Engineer: The surface this binder covers is a hydrophobic patch and a neighbouring acidic stretch, formed by helices and loops of a toxin-antitoxin system antitoxin subunit from Desulfobacterales.

The target sequence, possibly one domain of the protein, is: MSDLIKENFQKILQSLEMIKKRFETIKTPDDFVLSNEGITLLDSISMRLQVVGELLKKIDKHDNTFLNQYPSIEWQQIMRLRDIISHHYDSIDNEIVFDICTNHITKLETAIREILN

The starting 79-residue minibinder is: MSERDRRAIESFVSKASRLVNKGIAKGAFKDPHLRRRPIRLIRKKARRAAERVGPELHPLIRGVEEYFIRRIEEAARAR

How do they meet?

Analyst: Two binder helices and their connecting loop surround target Val33 and Leu34, while basic side chains reach target carboxylates, including Asp30, Asp43 and Asp93. Every structure and outcome here is computed, so each verdict rests on a prediction and not on an assay.

Engineer: Binder Lys22 touches target Thr28, Asp31 and Leu34, and Lys26 shares that leucine. Binder Arg40 grazes target Asp90 and Ser91, while Lys45 pairs with target Glu95. How does K22E+K26Y+R40K+K45G change affinity?

Analyst: It probably lowers it sharply, and no reliable binding pose emerges. Reversing one positive charge and removing two others may suit this acidic surface poorly.

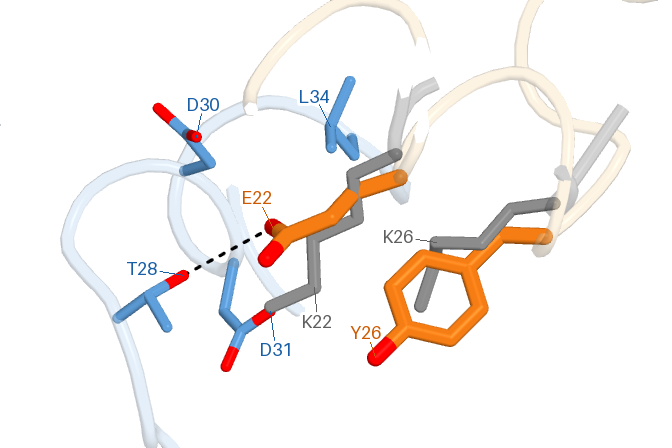
K22E and K26Y near target Thr28, Asp30, Asp31 and Leu34, with old side chains gray, new ones orange and target residues blue. In every panel, a dashed line is a polar contact in that particular model; only those that persist from model to model count as bonds in the text.

Engineer: The binder's loop Asp31 brushes target Asn36, and its Arg37 contacts target Val33 and Asp43. Is D31G+R37L good or bad for binding?

Analyst: Very bad, by prediction. Leu37 meets target Val33 and Ile39 without the Asp43 salt bridge, Gly31 holds nothing, and two binder residues leave target Leu34. Leucine may be too small here, or glycine may loosen the loop.

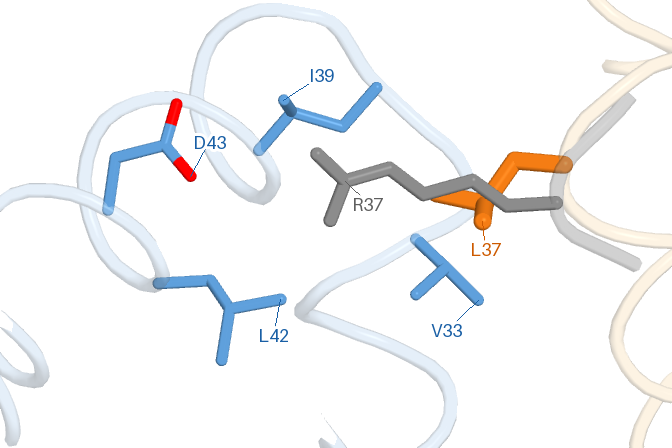
R37L beside target Val33, Ile39 and Asp43.

Engineer: In the binder's second helix, Pro38 skims target Val33 and Leu34, and Ile39 makes no lasting contact. What does P38N+I39V do to affinity?

Analyst: It raises predicted affinity greatly, making this the best design so far. Asn38 rests against target Val33 and hydrogen-bonds to its backbone, while binder Val39 stays off the interface. Binder Leu19 gains target Val33, and Lys22 switches its salt bridge to target Asp30. The new hydrogen bond and a helix relieved of proline are plausible causes, though neither mutation is tested alone.

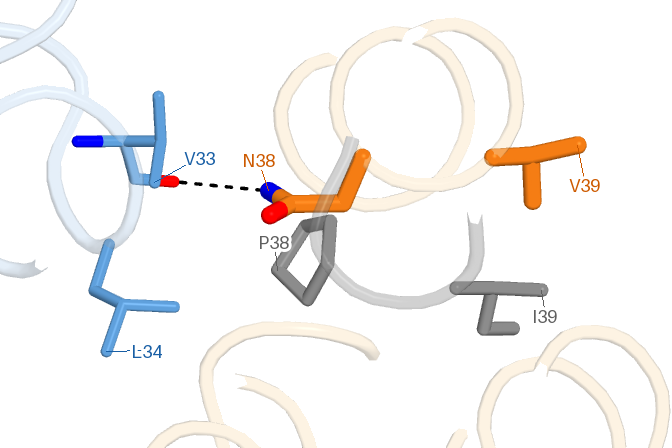
P38N and I39V with target Val33 and Leu34.

Engineer: In that design, binder Lys26 and Phe29 touch target Leu34, Arg37 meets target Ile39 and Asp43, and Lys44 reaches target His88 and Ser91. How does K26W+F29V+R37V+K44Y change affinity?

Analyst: It probably falls steeply. Trp26 keeps its contact and Tyr44 finds target His87 and Asp93, but Val29 loses target Leu34 and Val37 offers only nonpolar contacts. The two small valines may leave the patch poorly covered.

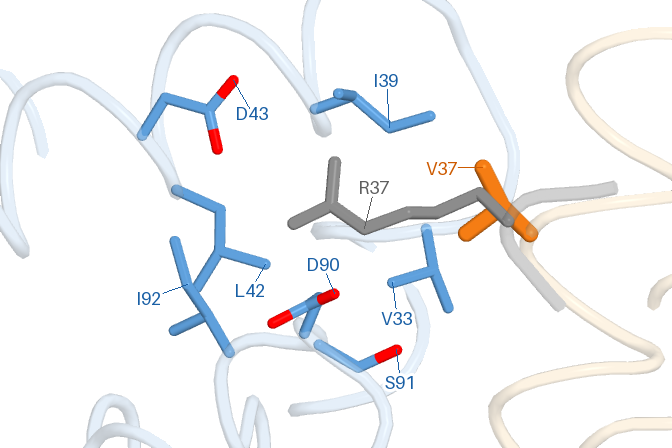
R37V near target Val33, Ile39 and Asp43.

Engineer: Binder Leu34 nestles among target Leu34, Ser35, Asn36 and Ile39, while Arg48 grazes target Ile84, Asp93 and Ile96. Is L34Y+R48S good or bad?

Analyst: Very bad for predicted binding, with no dependable pose. Tyrosine may be too bulky for the leucine's niche, though the lost arginine could also matter.

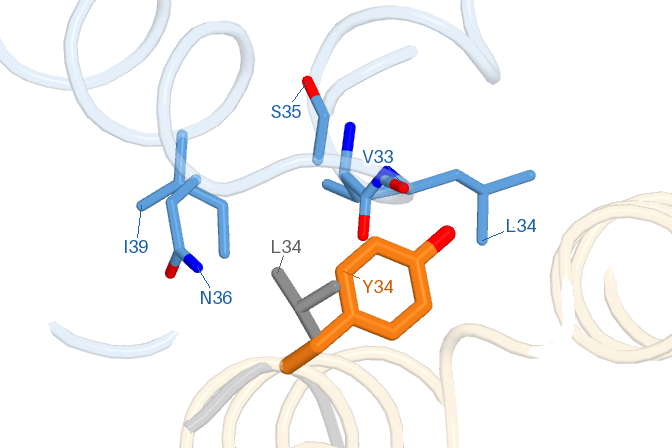
L34Y overlaid on the earlier pose, with target Leu34, Ser35, Asn36 and Ile39.

Engineer: Binder Leu19, in the first helix, lies against target Asp30, Val33 and Leu34, and Asn38 bonds to the target backbone. What does L19I+N38E do?

Analyst: It greatly reduces expected affinity, and the binder has no clear placement. Glutamate cannot donate a hydrogen bond as asparagine can, and isoleucine's different branching may spoil the fit.

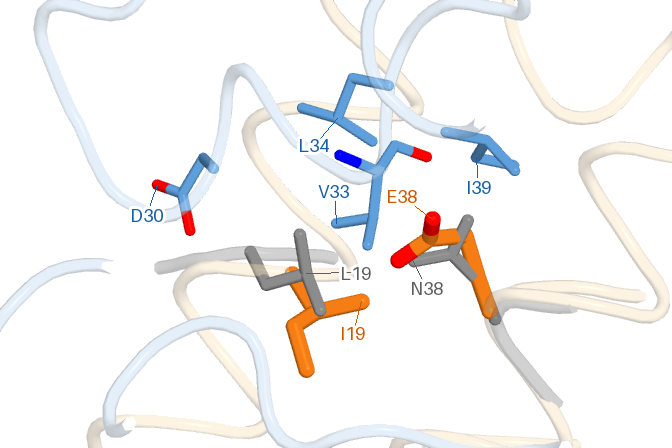
L19I and N38E overlaid on the earlier pose, with target Asp30, Val33 and Leu34.

Engineer: Besides those two leucines, the binder has His33 brushing target Asn36 and Ile39, and Lys45 now bonding to target Asp93 and Asn94. How does L19S+H33R+L34S+K45E change affinity?

Analyst: It probably drops a long way, and no convincing complex forms. The serines presumably remove too much hydrophobic surface, while Glu45 would face a like charge.

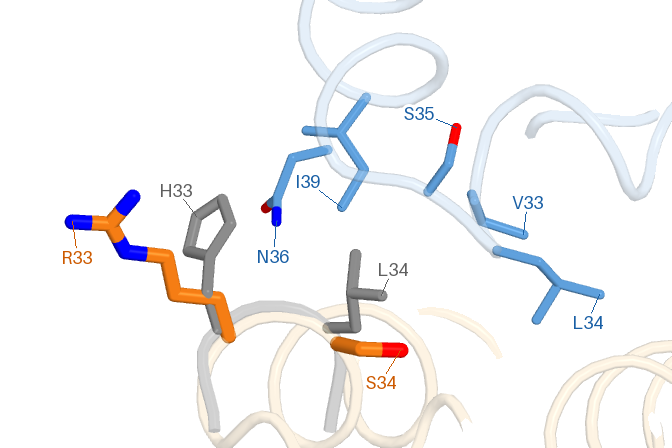
L34S and H33R overlaid on the earlier pose, with target Leu34, Asn36 and Ile39.

Engineer: Binder Lys15 touches target Glu95. Is it good or bad to change it along with binder His33, Lys44 and Lys45, in K15E+H33Q+K44R+K45L?

Analyst: The prediction is very bad. Arg44 gains a salt bridge to target Asp93, but Glu15 and Leu45 lose hold, and Gln33 only skims target Asn36. Less positive charge facing the acidic stretch is a likely cause.

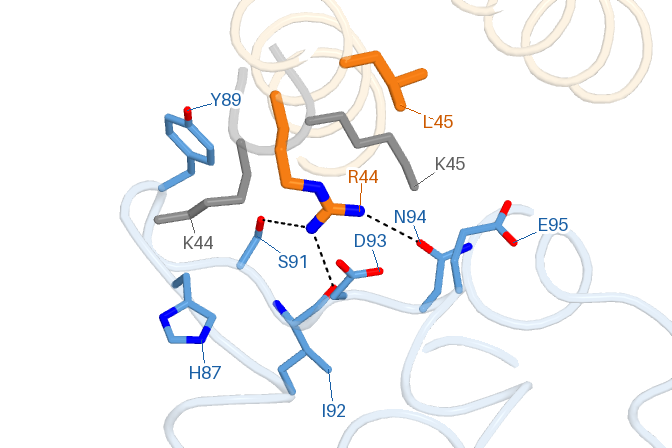
K44R and K45L near target Ser91, Asp93, Asn94 and Glu95.

Engineer: Binder Leu41 sits against target Val33, and Asp31 hydrogen-bonds to target Asn36. What does K26W+D31N+H33V+L41E do, which also replaces the lysine on target Leu34 and that lightly engaged histidine?

Analyst: It cuts predicted affinity severely. Trp26 keeps target Leu34, but Asn31 loses the hydrogen bond, binder Val33 has no stable contact, and Glu41 hardly reaches the target. A carboxylate is probably a poor partner for the target's valine.

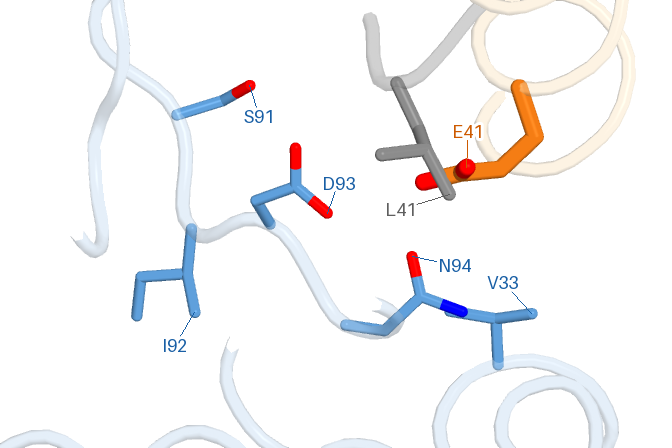
L41E near target Val33 and Asn94.

Engineer: Binder Lys22 contacts target Asp30 and Leu34, with Lys15 still on target Glu95, His33 near target Asn36, and Lys44 on target His88 and Ser91. How does K15Q+K22R+H33N+K44G change affinity?

Analyst: It probably raises it, and this becomes the best design so far. Gln15 keeps target Glu95, Arg22 keeps the salt bridge to target Asp30, and Asn33 and Gly44 make only glancing contacts. These contacts do not explain the gain, and no single mutation can be credited.

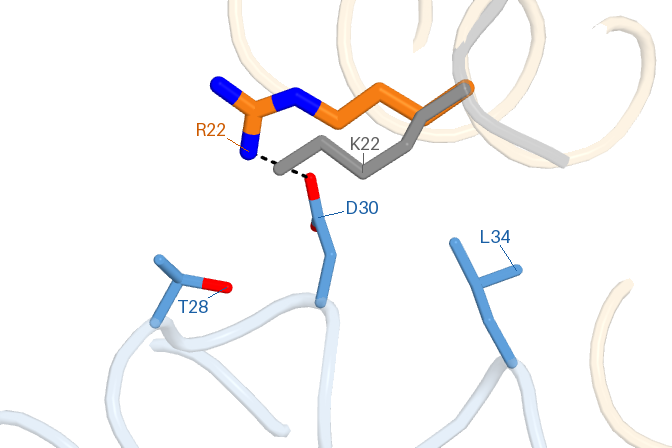
K22R with target Thr28, Asp30 and Leu34.

Engineer: With those four carried forward, binder Arg37 still meets target Ile39 and Asp43, and Glu51 has no regular partner. Is R37Y+E51D good or bad?

Analyst: Neither, by prediction, so it is not kept. Tyr37 covers target Val33 and Ile39, and Asp51 hydrogen-bonds to target His88. The large ring may make up for the lost salt bridge.

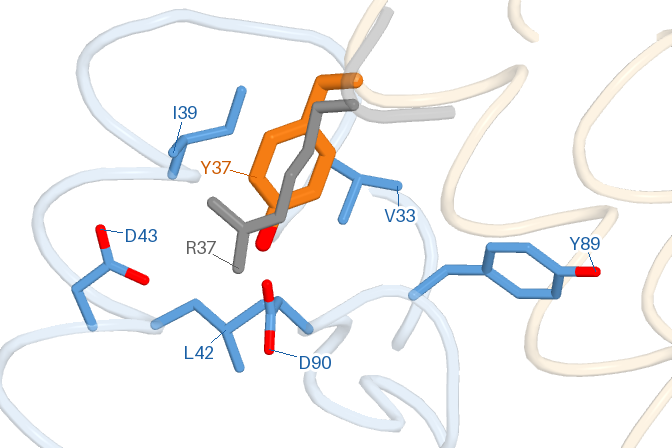
R37Y beside target Val33, Ile39 and Asp43.

Engineer: What does S17D+R37Y do, replacing the same arginine along with binder Ser17, which lies off the interface?

Analyst: It leaves modelled affinity about the same and is not kept either. Asp17 finds no partner, and Tyr37 again covers target Val33 and Ile39. Together, the two variants suggest that tyrosine is an even trade for arginine here.

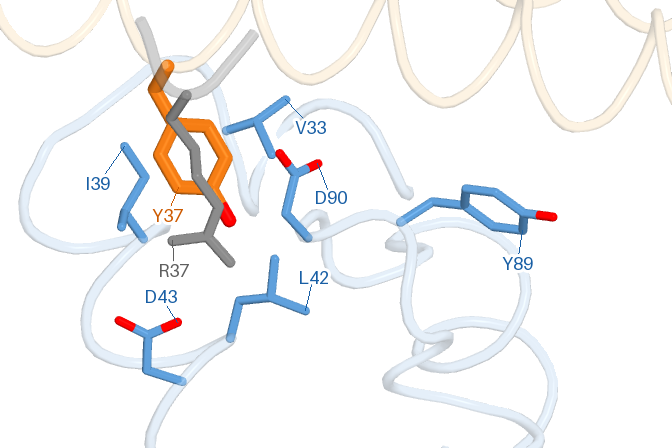
R37Y with target Val33, Ile39, Leu42 and Asp43.

Engineer: Binder Ala50 and Glu51, in the second helix, make no persistent contact. How does A50M+E51D change affinity?

Analyst: It probably leaves it unchanged, and the best design so far stands. Neither new side chain engages the target, which may be why both are tolerated.

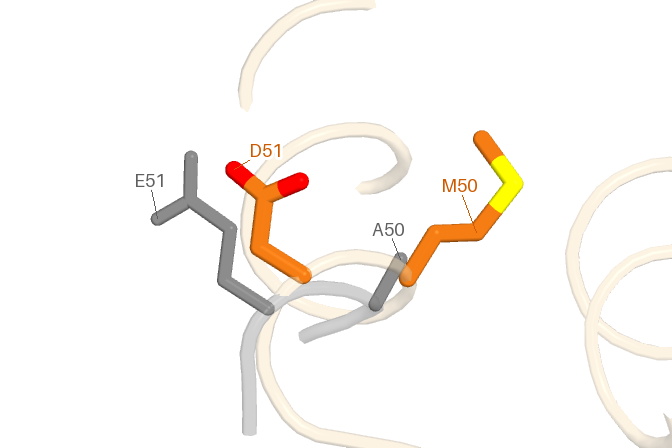
A50M and E51D, with no target residue near enough to draw.

Engineer: Binder Arg40 grazes target Asp90 and Ser91. Lys45 lies along target Asp93, pairs with its charge and hydrogen-bonds to target Asn94. Is R40Y+K45R good or bad?

Analyst: Bad for predicted binding. Tyr40 leans on target Asp90, and Arg45 keeps both polar bonds but loses the close packing. Lysine may fit better, or removing the charge at position 40 may be costly.

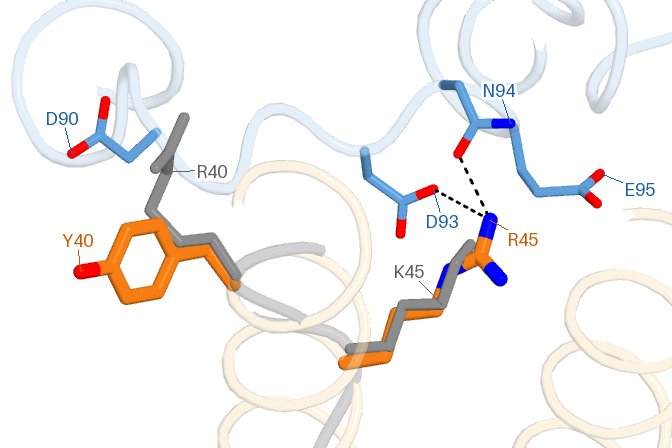
K45R and R40Y near target Asp90, Asp93 and Asn94.

Engineer: Binder Lys26 touches target Leu34, which Ala28 only brushes. Arg37 pairs with target Asp43, and the binder's terminal Arg79 is free. What does K26E+A28V+R37E+R79P do?

Analyst: It strongly reduces computed affinity. Glu26 and Val28 touch target Leu34, Glu37 keeps target Ile39, and Pro79 stays free, but binder Leu19 loses its contacts. Repulsion between the new glutamates and the acidic surface may shift the binder.

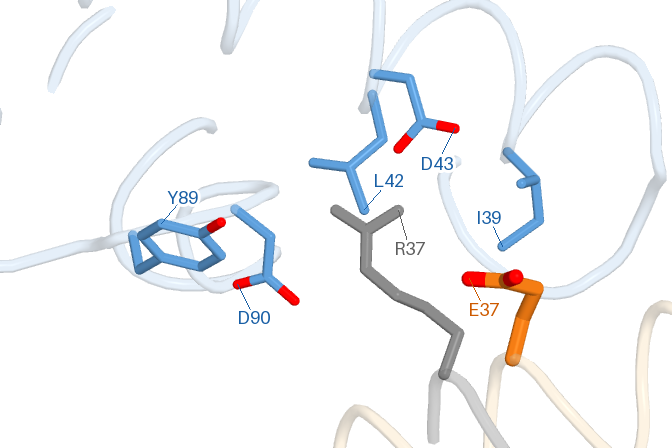
R37E near target Ile39, Asp43 and Asp90.

Engineer: Binder Leu19 covers target Asp30, Val33 and Leu34, and Phe29 joins it on that leucine from the loop. How does L19H+F29K change affinity?

Analyst: It probably lowers it drastically, leaving no trustworthy pose. Polar replacements likely break up the hydrophobic cluster around target Leu34.

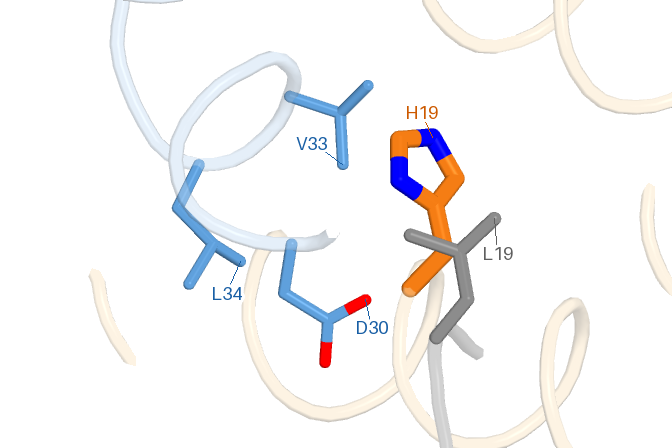
L19H with target Asp30, Val33 and Leu34.

Engineer: Binder Arg22 pairs with target Asp30, while Asn33 skims target Asn36, and Arg40 and Gly44 skim target Ser91. Is R22Y+N33Q+R40L+G44D good or bad?

Analyst: Very bad, as modelled. Tyr22 touches target Asp30 and Leu34 but cannot form a salt bridge, the other three make little or no contact, and binder Asn38 loses its packing on target Val33. The shift toward negative charge may be responsible.

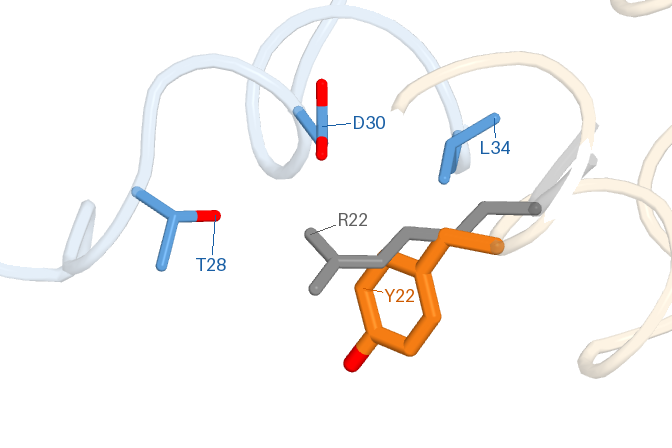
R22Y with target Thr28, Asp30 and Leu34.

Engineer: What does R22P+K45V do, replacing the binder's partners for target Asp30 and for target Asp93 and Asn94?

Analyst: It reduces predicted affinity heavily, with no settled pose. Neither replacement can form a salt bridge, and proline may also distort the first helix.

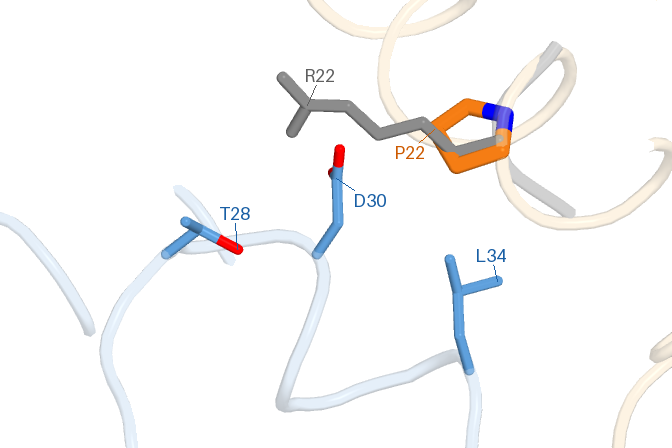
R22P overlaid on the earlier pose, with target Thr28, Asp30 and Leu34.

Engineer: Binder Gln15 touches target Glu95, binder Leu34 fills its niche by target Ile39, Leu41 meets target Val33, and Arg48 now pairs with target Asp93. How does Q15R+L34F+L41Q+R48K change affinity?

Analyst: It probably falls sharply, and the binder cannot be placed with confidence. Phenylalanine may crowd the niche and glutamine may be too polar for the valine, but the four effects cannot be separated.

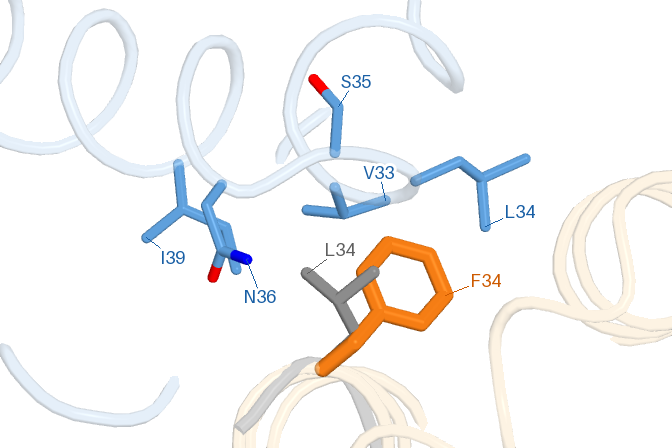
L34F overlaid on the earlier pose, with target Leu34, Ser35, Asn36 and Ile39.

Engineer: Which design is best overall?

Analyst: The one carrying P38N+I39V and K15Q+K22R+H33N+K44G. It is predicted to bind far better than the start, with a confidently modelled interface.

Its sequence is: MSERDRRAIESFVSQASRLVNRGIAKGAFKDPNLRRRNVRLIRGKARRAAERVGPELHPLIRGVEEYFIRRIEEAARAR

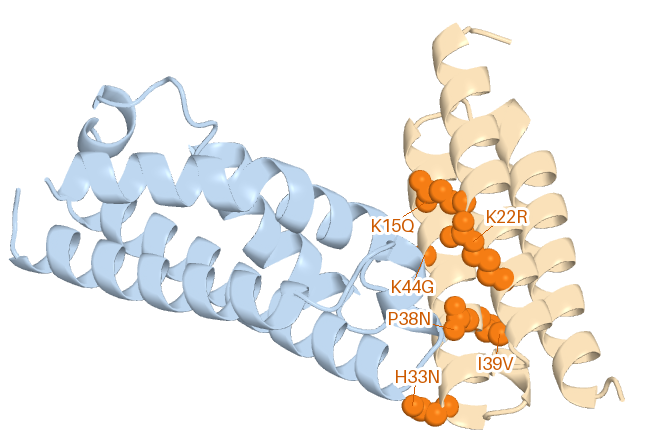
The final complex, with the target pale blue, the binder pale orange and side chains that differ from the start as orange spheres.

Engineer: What does this target want from a binder?

Analyst: The predictions favor hydrophobic cover for target Val33, Leu34 and Ile39, supplied by binder Leu19, Phe29, Leu34 and Leu41. Beside that core, they favor hydrogen bonds from binder Asn38 to the backbone of target Val33 and from binder Asp31 to target Asn36.

Around the rim, they favor positive charge: arginine or lysine at binder position 22 for target Asp30, and Lys45 and Arg48 for target Asp93. Binder position 37 seems to need a large side chain, either arginine reaching target Asp43 or tyrosine covering the patch. Positions 17, 50 and 51 look tolerant, and position 44 can do without a side chain.

Because the mutations come in groups, the warnings are inferences. The predictions argue against polar replacements for the core leucines and phenylalanine, aromatic rings at binder position 34, proline at 22 or 38, and new acidic residues facing the target's carboxylates.